Antibody substitutions at the interface with an Arenimonas HMA domain-containing protein

The target, an HMA domain-containing protein from Arenimonas (possibly a single domain of it): MEYEVNIAGVAADLGAINEALCAADPAAVADLDPFSPVLRVSAAVTTGELLGLLHETGCEVAPHAVRTRPSTCCGGCGG

The starting antibody Fv: VH: EVQLVQSGAEVKKPGSSVKVSCKASGGTLSGHVVSWVRQAPGQGLEWMGGIYPSRGETNYAQKFQGRVTITADESTSTAYMELSSLRSEDTAVYYCARISVGELFVIDSWGQGTLVTVSS VL: NFMLTQPHSVSESPGKTVTISCTRSSGNIGDSWNYWYQQRPGSAPTTVIYRNSNRFSGVPDRFSGSIDSSSNSASLTISGLKTEDEADYYCQSNDISARGEVFGGGTKLTVL

The site centred on the target loop D33–P37, flanked by the strand residues L32 and V38, with N6–A8 and R40 nearby. The heavy chain covered L32 and the nonpolar rings of P34 and F35, while the light chain gathered around P37. Residues are numbered sequentially along each chain, not by an antibody scheme. Every structure and binding effect described here was computed rather than measured.

1. Light-chain I96L left predicted binding about the same. In CDR-L3, isoleucine had rested on target P37, and leucine reached N6 and V38 as well. The wider contact brought no evident benefit, and the starting design was retained.

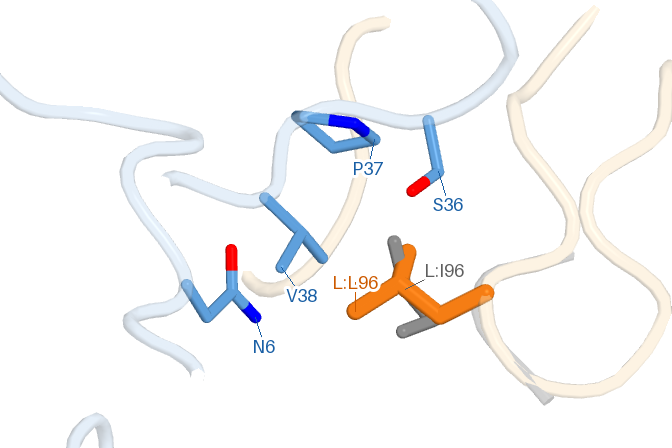
Light-chain I96L is shown with the old side chain in gray, the new one in orange, and target N6, S36, P37 and V38 in blue. Only one of the repeated predictions is pictured each time, with dashes for its possible hydrogen bonds; the text goes by what most predictions agree on, which may be fewer bonds.

2. With heavy-chain V33W, the modelled interface deteriorated sharply. Both side chains at this CDR-H1 position met target P34 and F35, but with tryptophan, heavy-chain V101 lost contact with P34. The large indole probably crowded a space suited to a small side chain. Valine stayed.

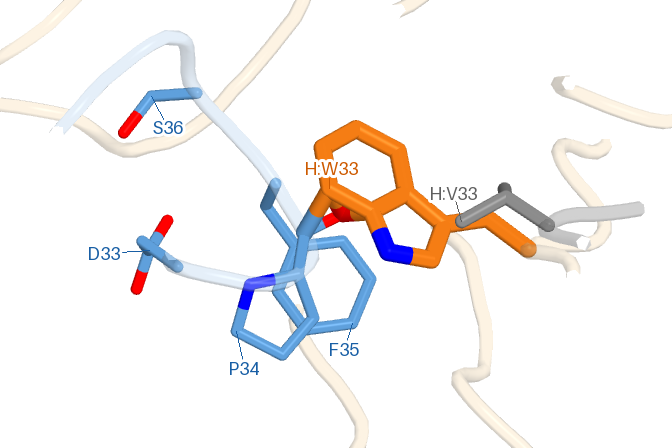
Heavy-chain V33W is shown beside target D33, P34, F35 and S36.

3. Heavy-chain V33I + T58M came out level in the prediction and was not kept. Isoleucine touched target P34 but no longer F35, while CDR-H2 position 58 only grazed F35 before and after. Heavy-chain V101 again left P34, suggesting that this loss alone did not explain the cost of tryptophan.

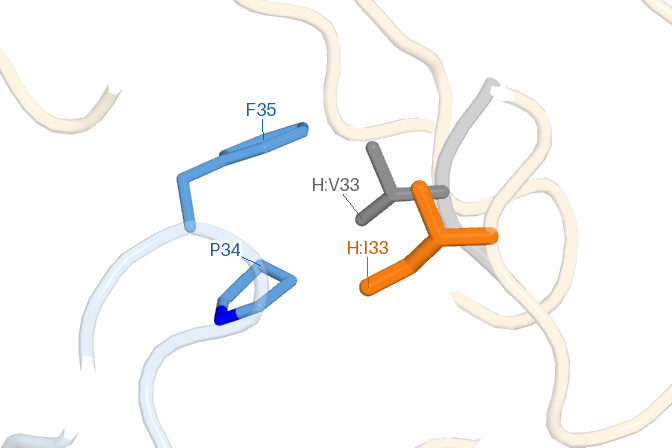
Heavy-chain V33I appears with target P34 and F35.

4. Light-chain I96T made little difference to computed binding and was set aside. Threonine preserved the contact with target P37 and added S36 and V38. A smaller, more polar side chain apparently served as well as isoleucine here.

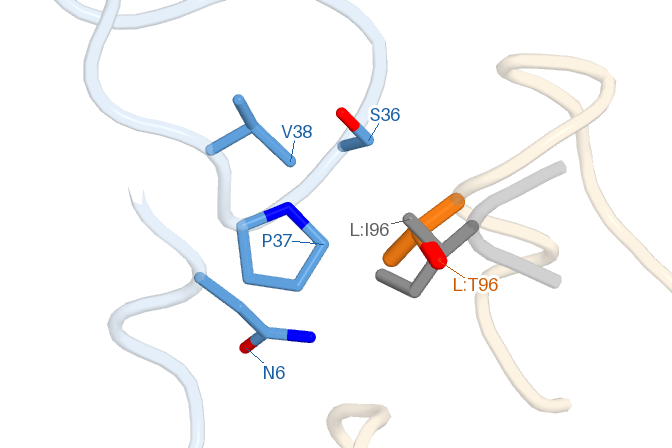
Light-chain I96T is drawn with target N6, S36, P37 and V38.

5. Heavy-chain G50Y was predicted to bind far more weakly and was rejected. This CDR-H2 glycine had lain just within reach of target F35. The variant could not be placed reliably, so its contacts were unknown. Glycine has no side chain, and there may simply have been no room for an aromatic ring.

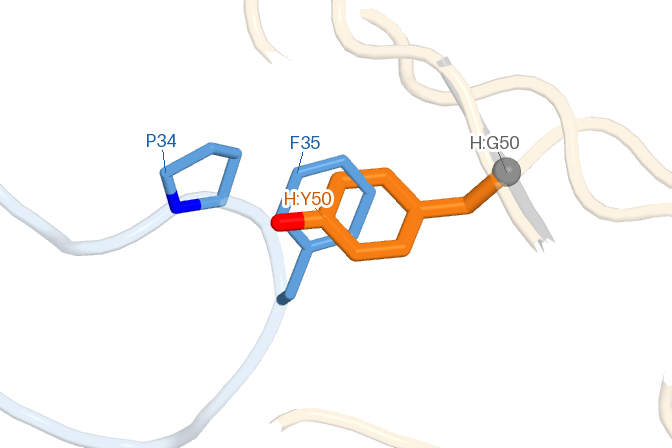
Heavy-chain G50Y is overlaid on the earlier design's pose, with target P34 and F35.

6. Computed binding held steady with heavy-chain N59I, which was not adopted. Either CDR-H2 residue lay against target F35. Heavy-chain Y52 and E57 gained contact with that ring as light-chain R99 lost it, so the greasier side chain seemed merely to redistribute the packing.

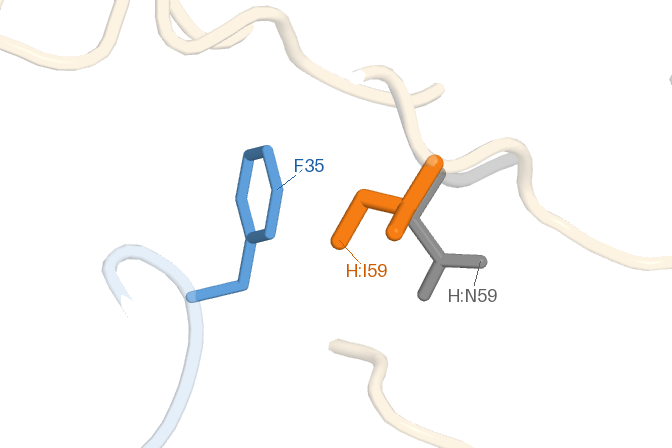
Heavy-chain N59I is shown next to target F35.

7. Heavy-chain I107T + light-chain A98T came out ahead in the prediction and became the best design so far. The positions lay in CDR-H3 and CDR-L3, respectively, and neither touched the target consistently before or after. The contacts did not explain the gain, and neither substitution could be credited alone.

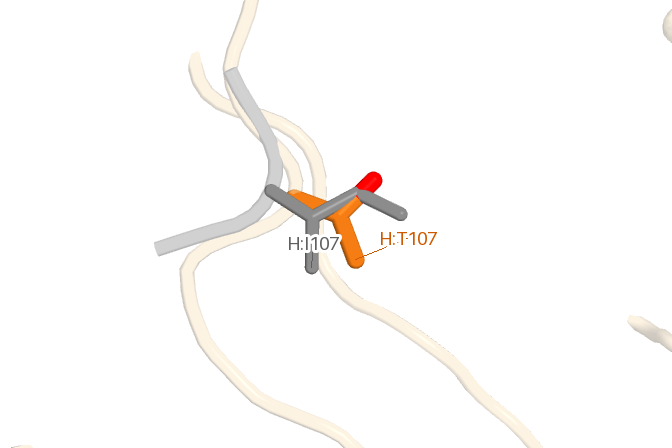
Heavy-chain I107T is shown with no target residue near enough to draw.

8. Light-chain D31S was expected neither to help nor to hurt, and aspartate remained. This CDR-L1 position formed a hydrogen bond to target N6 through its backbone. Serine did the same, which probably explained why the side chain mattered little.

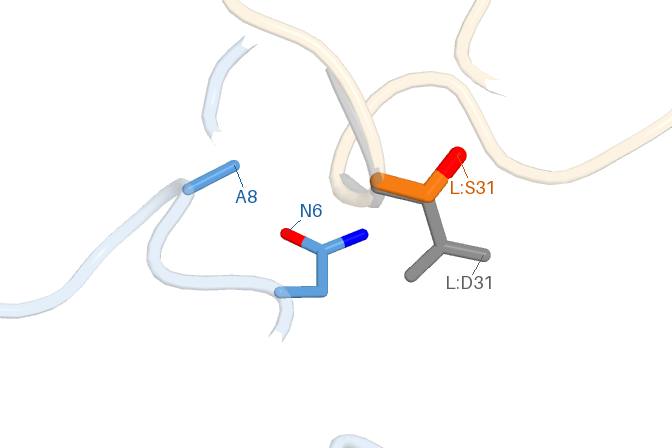
Light-chain D31S appears beside target N6 and A8.

9. The modelled interface improved with light-chain F56P, which was carried forward. Neither residue at this CDR-L2 position made a lasting target contact. Elsewhere, heavy-chain R55, V101 and F105 gained contacts with target P34, L32 and S36, respectively, while heavy-chain E57 lost its salt bridge to target R40. Any effect was presumably indirect, perhaps through proline restricting the backbone.

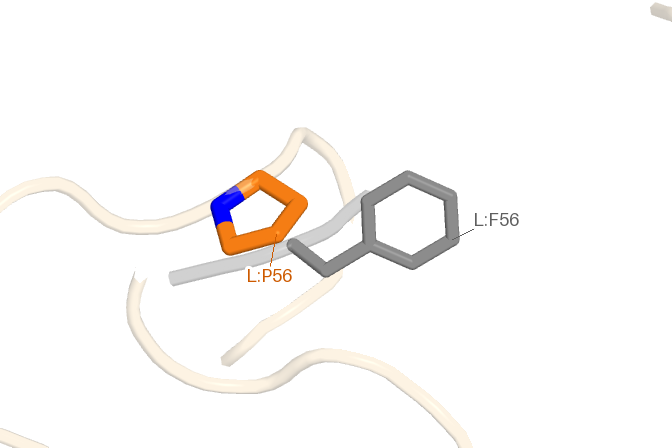
Light-chain F56P is drawn without target residues, none being close enough.

10. Computed binding went up with heavy-chain F105L, and it joined the best design so far. In CDR-H3, leucine kept the contacts with target L32, P34 and S36 but gave up P37. Heavy-chain L104 now reached target L14, and light-chain W33 gained contact with target L32 and a hydrogen bond to the A8 backbone. Heavy-chain R55 lost its hydrogen bond to the L32 backbone and its contact with P34. The smaller nonpolar side chain may have let its neighbours settle closer to the target.

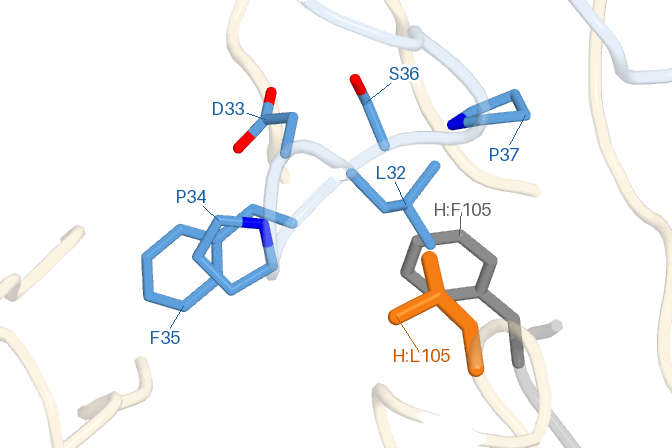
Heavy-chain F105L is shown against target residues L32 through P37.

11. Light-chain S32F + I96W fell behind in the prediction and was dropped. CDR-L1 position 32 only brushed target A8 and P37 in either form. Tryptophan at 96 kept target V38 and reached N6 and R67, but left P37. Light-chain N94 also left P37, gaining a hydrogen bond to the target F35 backbone. Poorer packing around P37 was a plausible cause, although neither substitution was tested alone.

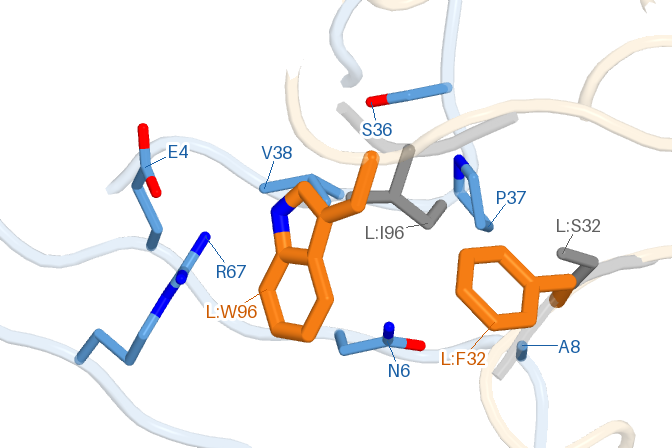
Light-chain S32F + I96W appears with target residues including N6, A8, P37, V38 and R67.

12. Light-chain N94Q was predicted to bind about as tightly as the best design so far and was not retained. Both amides met target P37 from CDR-L3, so the extra methylene seemed to fit without adding anything.

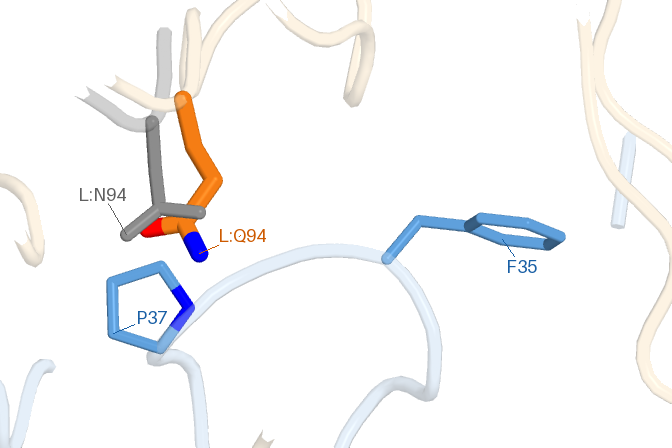
Light-chain N94Q is drawn beside target F35 and P37.

13. Heavy-chain R55V scarcely moved computed binding, so arginine stayed. By this round, the CDR-H2 arginine formed a salt bridge with target D31 but also sat near the positive charge of target R40. Valine made no consistent contact. Losing an attraction and a repulsion together may have cancelled out.

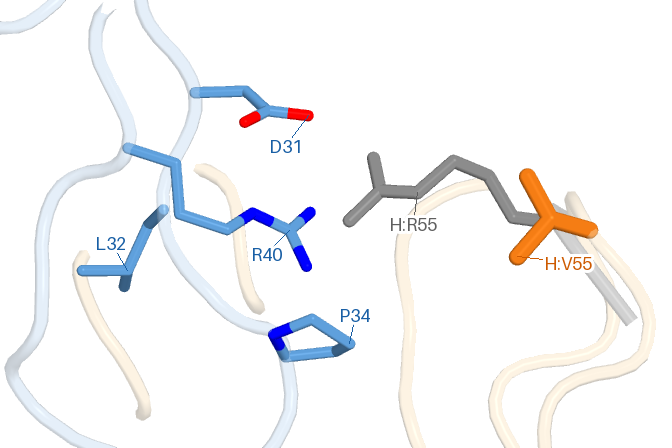
Heavy-chain R55V is shown with target D31, L32, P34 and R40.

14. The prediction was essentially unchanged by light-chain W33Y, which was passed over. The CDR-L1 tryptophan had touched target I7, A8, L32 and P37 and formed a hydrogen bond to the A8 backbone. Tyrosine kept only the packing against A8 and P37, suggesting that an aromatic ring over those residues was sufficient.

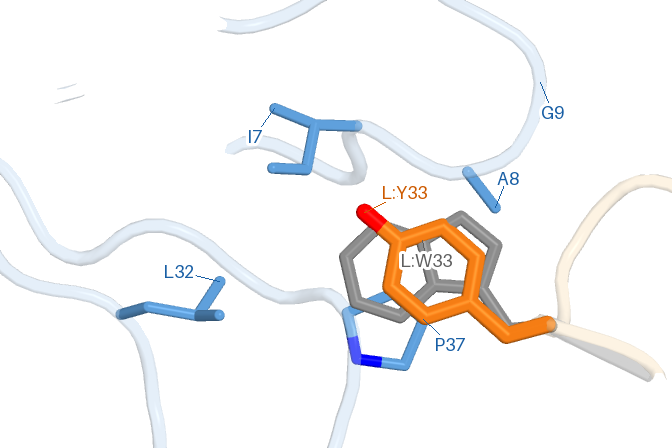
Light-chain W33Y appears among target I7, A8, G9, L32 and P37.

15. Heavy-chain E57P finished about even in the prediction and was left out. The CDR-H2 glutamate had touched target P34 while lying near the similarly charged D33. Proline removed that pairing and met F35 instead, so the repulsion was probably minor or its relief was offset.

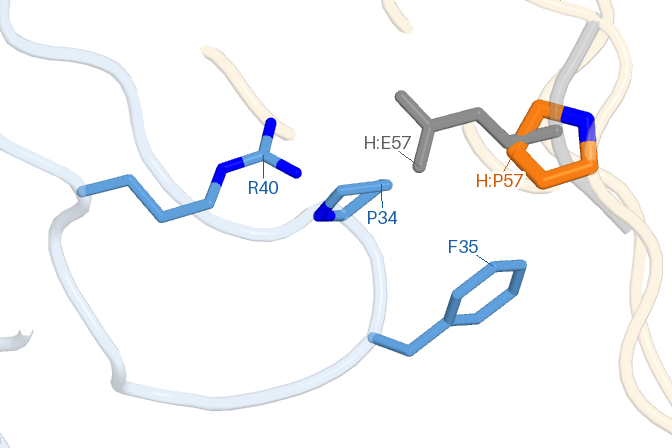
Heavy-chain E57P is drawn with target P34, F35 and R40.

16. Light-chain D31Y had no clear effect on predicted binding and was not kept. Tyrosine preserved the backbone hydrogen bond to target N6, lay against N6 and H64, and formed a hydrogen bond to H64. As with serine, the retained backbone interaction seemed to matter more than the side chain.

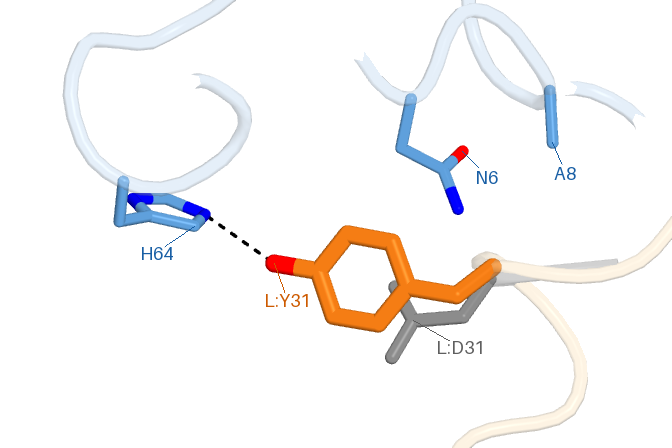
Light-chain D31Y is shown beside target N6, A8 and H64.

The best design overall came from round 10 and carried heavy-chain F105L + I107T and light-chain F56P + A98T. It was predicted to bind far more tightly than the start, and its interface was modelled with confidence.

Its sequence: VH: EVQLVQSGAEVKKPGSSVKVSCKASGGTLSGHVVSWVRQAPGQGLEWMGGIYPSRGETNYAQKFQGRVTITADESTSTAYMELSSLRSEDTAVYYCARISVGELLVTDSWGQGTLVTVSS VL: NFMLTQPHSVSESPGKTVTISCTRSSGNIGDSWNYWYQQRPGSAPTTVIYRNSNRPSGVPDRFSGSIDSSSNSASLTISGLKTEDEADYYCQSNDISTRGEVFGGGTKLTVL

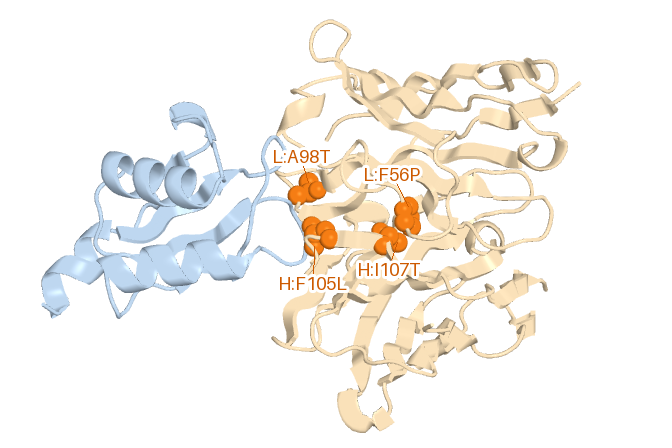
The final complex is shown with the target in pale blue, the binder in pale orange and the side chains that differ from the start as orange spheres.

Against this target, the predictions favored close, largely nonpolar packing along L32–P37. Heavy-chain V33, Y52, N59, V101 and L105 together covered target L32, P34 and F35, while heavy-chain L104 reached A12 and L14. Light-chain W33, N94 and I96 surrounded target P37. Light-chain R99 paired with target D33, and the backbone of light-chain position 31 held target N6.

In the heavy chain, the predictions favored a compact aliphatic residue at 33, glycine over tyrosine at 50, and leucine over phenylalanine at 105. In the light chain, they accepted tryptophan or tyrosine at 33, either amide at 94, and isoleucine, leucine or threonine at 96. Away from the contact surface, they favored light-chain P56 and the pair of heavy-chain T107 and light-chain T98, for uncertain reasons. They disfavored bulky aromatics at heavy-chain 33 and 50, and the combination of light-chain F32 and W96. Extra contacts or the removal of a like-charge pairing did not by themselves raise computed binding.